# Fitting a helical minibinder to ErpA

This site on ErpA, an iron-sulfur cluster insertion protein from Actinomycetota, mixes two kinds of chemistry. Aromatic and aliphatic side chains from a helix and several strands lie close to charged residues and polar loops. A binder has to cover the greasy surface without stripping water from polar groups and leaving them unpaired.

Target sequence: MITLTDTAAVKVKQLLEAEGATELALRVAVRPGGCSGFSYEMYFDGDVASDDQTLTFGDVRVVVDPASAQLLEGASLDYKDGLQDAGFAINNPNASRTCGCGNSFS

Starting binder, 66 residues: GPPPRSEADFLRFFRREAFMMALEFGGPREAREEFRRFLERVVRENPRAREAAKRGLRFFERIFNN

A model of the two together, with the target as the first chain:
């Protein structure tokens, strides 16, 4: 299962509230592409398929398609709030190599 | 996918690109400049996206700030 850290869940909730979209889920997906063969996507989605993995972290629903769920097993979405490095980061133990940008793996 | 046609479609597109660029660049300075340039290019070609681009930029900035 992918997990969201507490800081990530709080931040996603804040973004959903600011957009007036609190009924939407955060979709996390792995798609072919990027410099290393696979890349991550995140977006707000209201369309949940019957075979989606549905998770809840705090007040945030997270949805993951079955193929992405396999590639994200044991991964975490984190949010760093440092002055120089604020932002989201994905830590995926299934990745043997990441691109220098950090948004793709193989 | 098909190109955005409505202001709502543009906003969804901009938020998705905001997340992707925030993950890709790992830092707010470079990502912000690239995202602003991306938004300006899209609005130049699609003036109806102007309001969505303003909201999209605010969304992007919220990723890095409170």
């Amino acid at each position: 299962m992918i997990t969201l850290t507490d800081t990530a869940a709080v931040k996603v909730k804040q973004l959903l509230e600011a957009e007036g979209a609190t009924e939407l889920a955060l979709r996390v997906a792995v798609r072919p592409g990027g410099c290393s063969g696979f890349s991550y996507e995140m977006y707000f989605d209201g369309d949940v398929a019957s075979d989606d993995q549905t998770l809840t972290f705090g007040d945030v629903r997270v949805v993951v398609d079955p193929a992405s769920a396999q590639l994200l097993e044991g991964a975490s979405l984190d949010y760093k709030d440092g002055l120089q490095d604020a932002g989201f980061a994905i830590n995926n133990p299934n990745a043997s190599r990441t691109c220098g940008c950090g948004n793709s793996f193989s | 996918g098909p190109p955005p046609r409505s202001e709502a479609d543009f906003l969804r597109f901009f938020r998705r690109e905001a997340f992707m660029m925030a993950l890709e660049f790992g830092g707010p300075r470079e990502a912000r400049e690239e995202f602003r340039r991306f938004l300006e290019r899209v609005v130049r070609e699609n003036p109806r996206a102007r309001e969505a681009a303003k909201r999209g930029l605010r969304f992007f900035e919220r990723i890095f700030n409170n």

None of these binders has been made or tested; all structures and binding effects are predictions.

In the starting model, binder helix 1 sets Phe19 and Leu23 against a hydrophobic patch that includes target Met42 and Phe88, while its Arg15 and Arg16 pair with target glutamates. Binder helix 3 adds Phe59, Arg62, Ile63 and Phe64. Every edit is to the binder, and each design is built from, and compared with, the best design so far.

## The charged residues of helix 1

Arg16→His with Glu24→Tyr makes predicted binding far weaker. Binder Arg16 forms a salt bridge with target Glu41 and lies against target Tyr43, whereas the shorter, mostly neutral histidine finds no lasting partner. The new tyrosine gives up target Cys101 and only grazes target Tyr40. The whole binder also shifts, and the loss cannot be assigned to one edit.

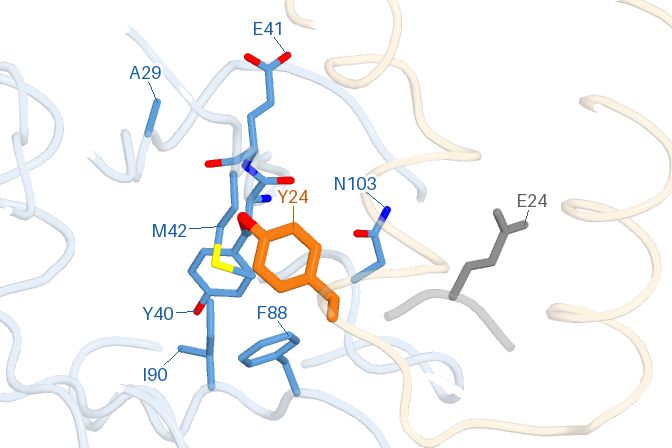
Glu24→Tyr near target Tyr40, Met42 and Asn103, with the old binder laid onto the new pose, the old side chain gray, the new one orange and target residues blue. Each close-up shows one of several predicted models, with close polar atoms joined by dashes; a bond that most other predictions lack is treated as absent in the text.

With Glu24→Gln included, the binder is expected to track the best design so far closely. Glutamine rests against target Cys101 just as glutamate does, which suggests that this contact does not need a negative charge. Neutral edits, like harmful ones, are not carried forward.

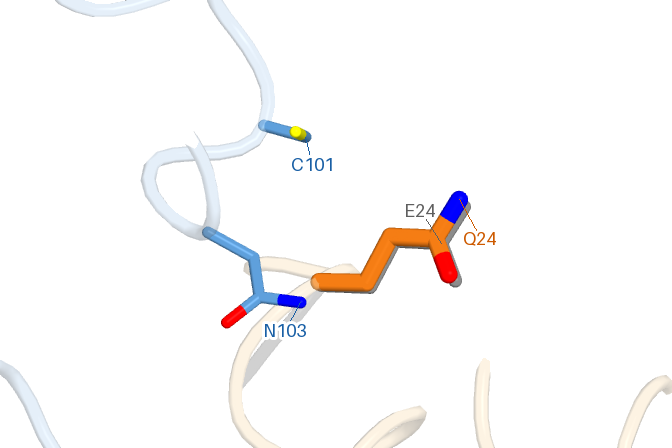
Glu24→Gln beside target Cys101 and Asn103.

The next design carries Arg16→Trp, and in the prediction it falls far below the best design so far. No reliable bound arrangement emerges, so there are no new contacts to read. Tryptophan cannot replace the salt bridge to target Glu41, and its rigid ring may fit poorly beside target Tyr43.

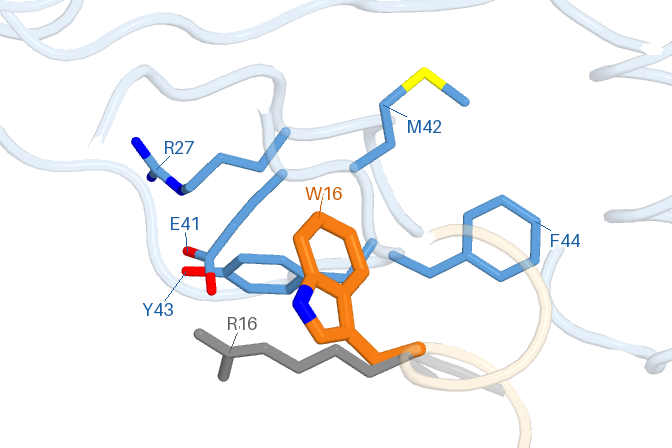
Arg16→Trp laid onto the earlier design's pose, near target Glu41, Tyr43 and Phe44.

Arg15→Thr with Glu24→Asn weakens modelled binding. Threonine trades the salt bridge with target Glu19 for packing against target Phe44 and a hydrogen bond to its backbone. Asparagine leaves target Cys101 to hydrogen-bond with target Asn103, which binder Leu23 no longer touches. The new hydrogen bonds may not repay the lost charge pair, though either edit could be responsible.

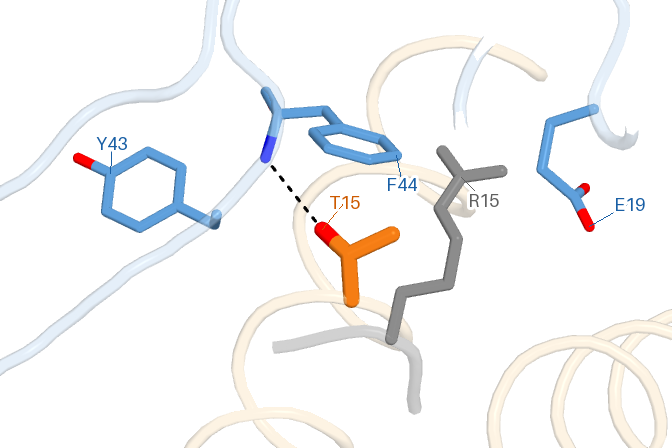
Arg15→Thr among target Glu19, Tyr43 and Phe44.

## Around the hydrophobic patch

With Leu23→His and Asn66→Leu in place, predicted binding stays close to that of the best design so far. Binder Leu23 touches target Met42, Phe88, Ile90 and Asn103. Histidine loses the methionine and isoleucine but hydrogen-bonds to the backbone of target Phe88, perhaps an even exchange. At the binder's tail, Leu66 gives up only glancing contacts with target Lys11 and Gln14.

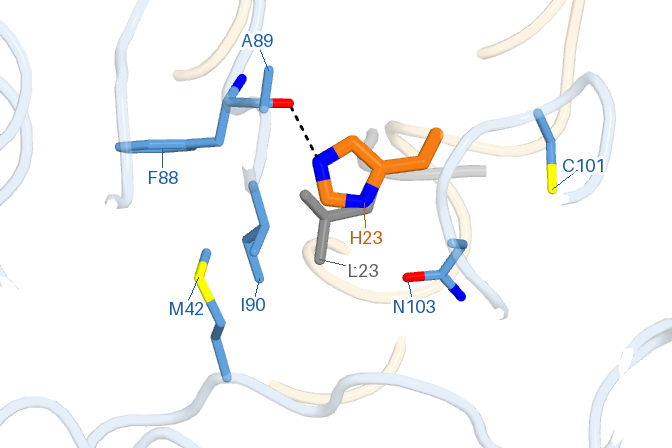
Leu23→His among target Met42, Phe88, Ile90 and Asn103.

Another design combines Arg16→Lys and Phe59→Ile; it is predicted to underperform the best design so far by a wide margin. The binder cannot be placed with confidence. Lysine keeps the charge but lacks arginine's flat, forked tip, which may suit target Glu41 and Tyr43. Isoleucine removes a ring that meets target Leu15, Glu19 and Phe44. Both edits look conservative, yet either could explain the drop.

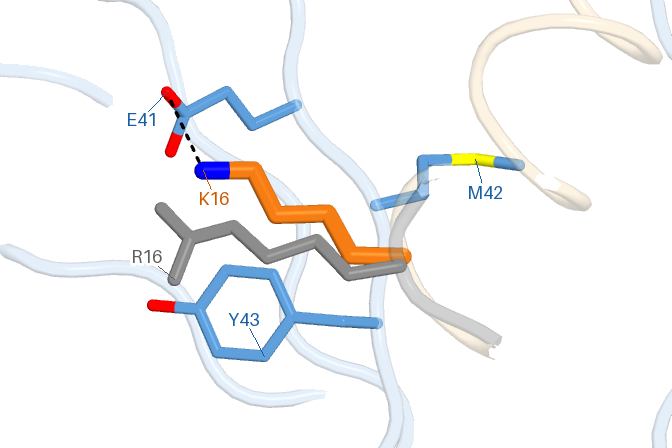
Arg16→Lys near target Glu41, Met42 and Tyr43.

Leu23→Met makes little difference to computed binding. Methionine keeps target Met42, Phe88 and Asn103 within reach, though not Ile90. A flexible hydrophobic chain of similar size seems an adequate substitute here.

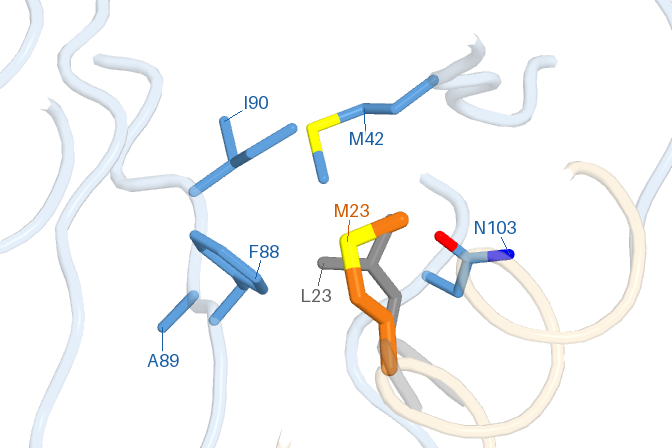
Leu23→Met among target Met42, Phe88, Ile90 and Asn103.

As long as Arg15→Val and Ile63→Leu are included, the binder is expected to underperform the best design so far. Valine touches target Tyr43 but forfeits the salt bridge to target Glu19. Binder Leu63 preserves the packing against target Leu15 and Phe88, and its backbone still bonds to target Tyr79. Suspicion therefore leans toward the valine, although the edits are not separated and binder Leu23 also loses target Met42.

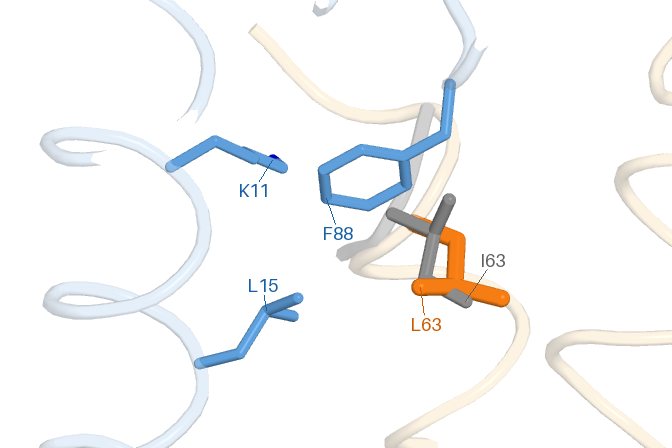
Ile63→Leu beside target Lys11, Leu15 and Phe88.

Next come Leu23→Tyr and Arg62→Val; the modelled binder performs far worse than the best design so far. Tyrosine keeps leucine's partners, adds target Tyr40 and Ala89, and hydrogen-bonds to the backbone of target Gly102. Valine retains its backbone bond to target Lys11 and spreads its packing from target Ala18 to Gln14 and Leu15. However, binder Phe19 loses target Leu26, and binder Ile63 loses target Phe88. The local gains may come at the cost of how both helices sit.

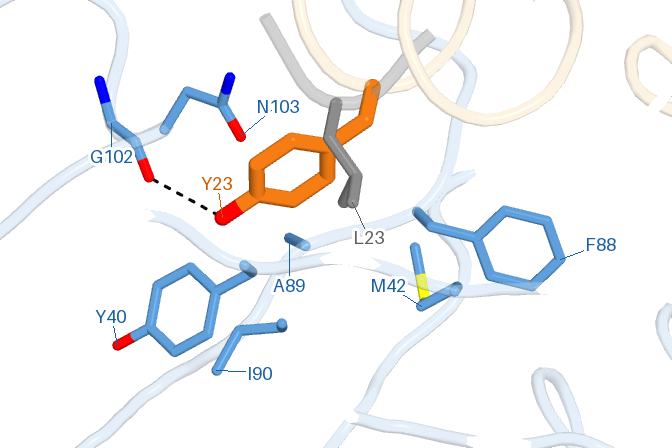
Leu23→Tyr among target Tyr40, Met42, Phe88 and Gly102.

Ile63→Tyr makes predicted binding much weaker. Isoleucine nestles against target Leu15 and Phe88, while the tyrosine variant has no dependable placement. This space is probably too tight for a long aromatic side chain with a polar tip. The starting sequence remains the best design so far.

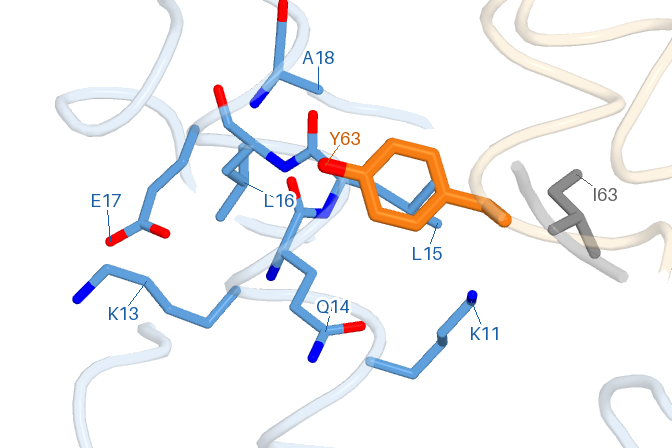
Ile63→Tyr laid onto the earlier design's pose, near target Lys11, Gln14, Leu15 and Ala18.

## The rim and its neighbours

With Leu11→His included, the binder is predicted to keep pace with the best design so far. Leucine only brushes target Glu19, whereas histidine hydrogen-bonds to it; meanwhile, binder Phe19 loses target Leu26. A hydrogen bond at the rim competes with water, which may explain the small return.

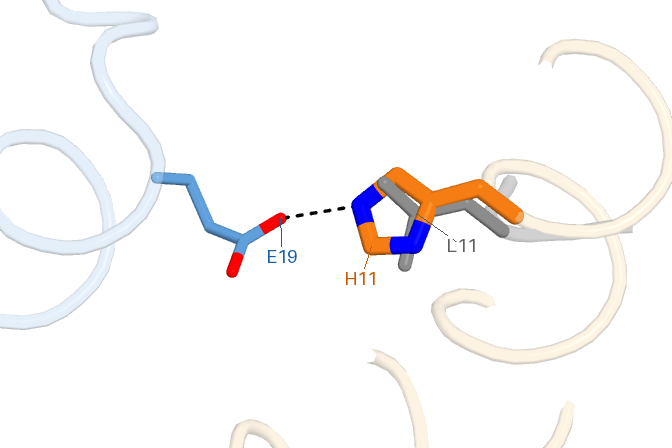
Leu11→His beside target Glu19.

A design with Met20→Asn and Asn66→Lys performs, by prediction, like the best design so far. Binder Met20 skims target Asn103, and asparagine adds only faint contacts with target Tyr40, Glu41 and Met42. Binder residue 66 remains scarcely in touch with target Lys11. Neither replacement appears to engage the target enough to matter.

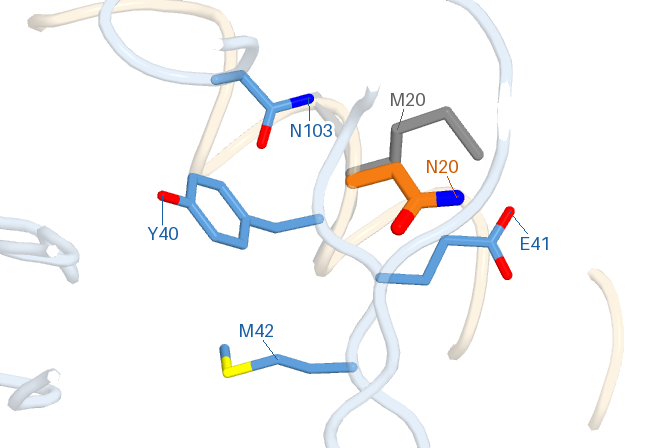
Met20→Asn near target Tyr40, Glu41, Met42 and Asn103.

Gly27→Asn with Phe64→Tyr makes predicted binding stronger. Binder residue 27, in a loop, has no lasting target contact before or after, and tyrosine lies against target Ala86 and Gly87 just as phenylalanine does. These contacts do not explain the gain, and neither edit can be credited alone. Both are carried forward in the new best design so far.

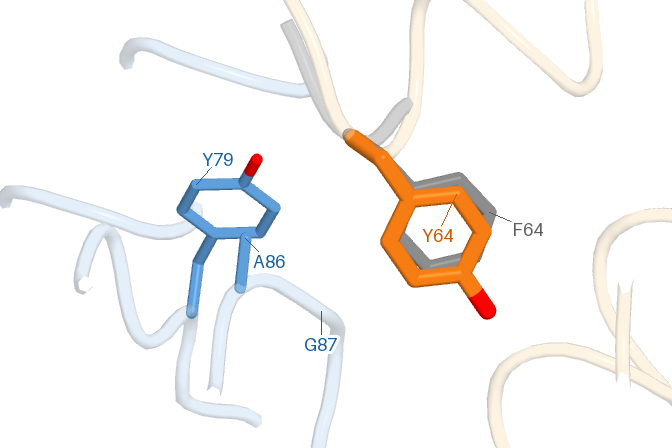
Phe64→Tyr near target Tyr79, Ala86 and Gly87.

With Arg15→Trp added, the binder is expected to stay level with the best design so far. Tryptophan replaces the salt bridge to target Glu19 with a hydrogen bond, keeps contact with target Phe44 and reaches target Leu24 and Tyr43. Elsewhere, some packing is gained and some lost. Unlike threonine or valine, it still engages the glutamate, so reach and a hydrogen-bond donor may matter more than charge. Arginine is retained.

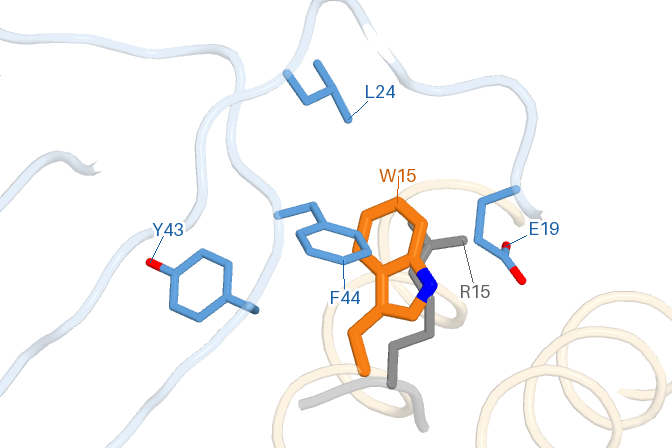
Arg15→Trp among target Glu19, Leu24, Tyr43 and Phe44.

The following design pairs Leu11→Tyr with Leu23→Tyr, and it is computed to underperform the best design so far. Binder Tyr11 packs against and hydrogen-bonds to target Glu19, but binder Arg62 loses a salt bridge it has by now formed with that glutamate. Binder Tyr23 keeps target Ile90 and gains Tyr40 while abandoning Met42, Phe88 and Ala89. Both designs with this tyrosine fare poorly, hinting that it is too bulky, though each includes another edit.

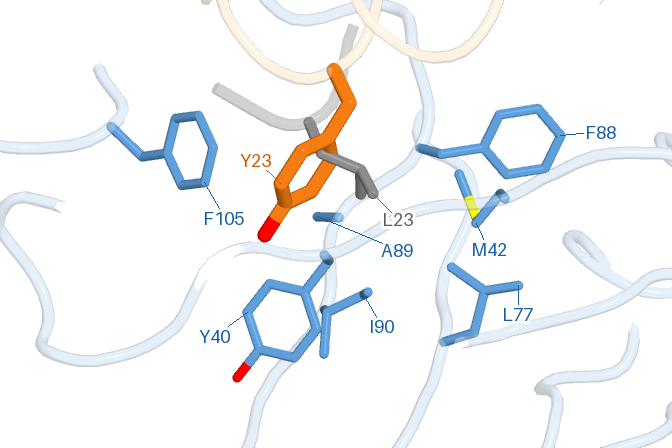
Leu23→Tyr near target Tyr40, Met42, Phe88 and Ile90.

Gly26→Ser leaves modelled binding essentially unchanged. The loop glycine has no steady partner, and serine only brushes target Gln84, Asp85 and Ala86, probably too lightly to contribute. Glycine stays.

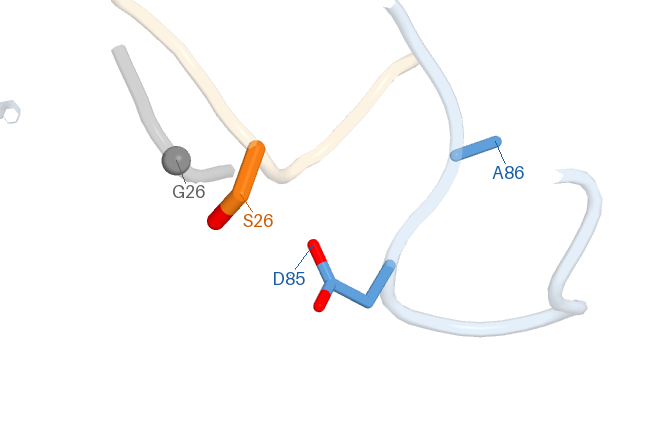
Gly26→Ser near target Asp85 and Ala86.

With Met20→Arg included, the binder is predicted to outbind the best design so far. Methionine grazes target Tyr40 and arginine grazes target Asn103, so direct contacts offer little explanation. A positive side chain may suit a partly exposed position facing an acidic protein better than a hydrophobic one does. The edit is kept.

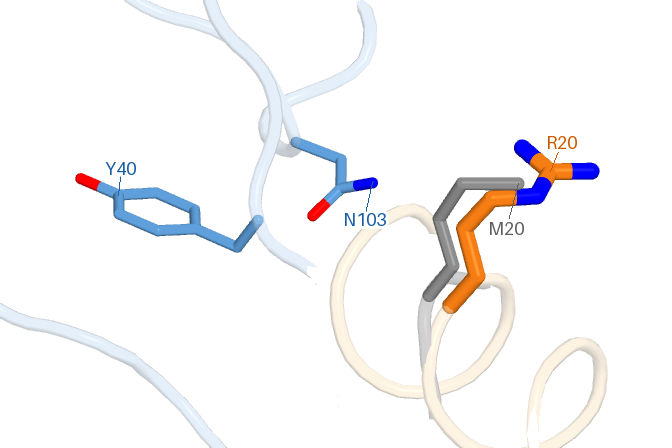
Met20→Arg near target Tyr40 and Asn103.

## The whole interface

The best design overall carries Met20→Arg, Gly27→Asn and Phe64→Tyr. It is predicted to bind far better than the starting design, and its interface is modelled with confidence.

Final sequence: GPPPRSEADFLRFFRREAFRMALEFGNPREAREEFRRFLERVVRENPRAREAAKRGLRFFERIYNN

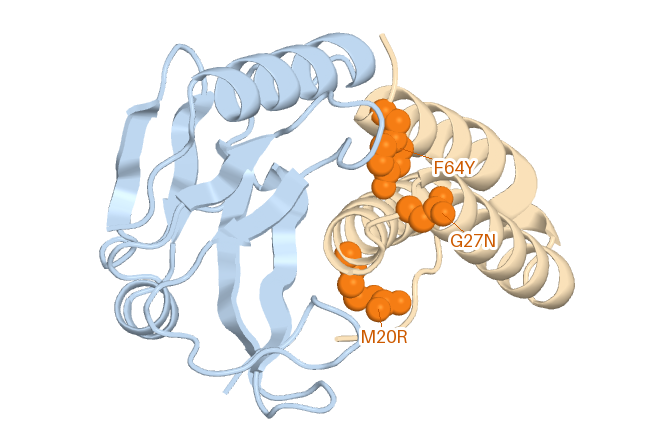
The final complex, with the target pale blue, the binder pale orange and the side chains that differ from the start as orange spheres.

The predictions favor a snug hydrophobic core. Binder Phe19, never edited, lies against target Leu15, Leu26, Met42, Tyr43, Phe44 and Phe88, with binder Phe59 sharing the leucine and Phe44. Binder position 23 suits a medium-sized side chain such as leucine or methionine, with histidine tolerated in a paired edit, and position 63 suits its compact isoleucine. Tyrosine is best avoided at 63 and probably at 23.

Beside the core, the predictions favor arginine at binder position 16. Every design replacing it does far worse, although the final model shows it packing against target Tyr43 without the original salt bridge. Binder position 15 appears to need a long hydrogen-bond donor for target Glu19, either arginine or tryptophan, rather than a short branched residue. Binder Arg62 also pairs with that glutamate, while backbone groups near the binder's end bond to target Lys11 and Tyr79.

At the edges, the favored binder has Arg20, along with Asn27 and Tyr64 taken together. None of these adds a substantial direct contact, while designs with new hydrogen bonds often gain nothing, so an added contact is best judged by what happens to the rest of the interface.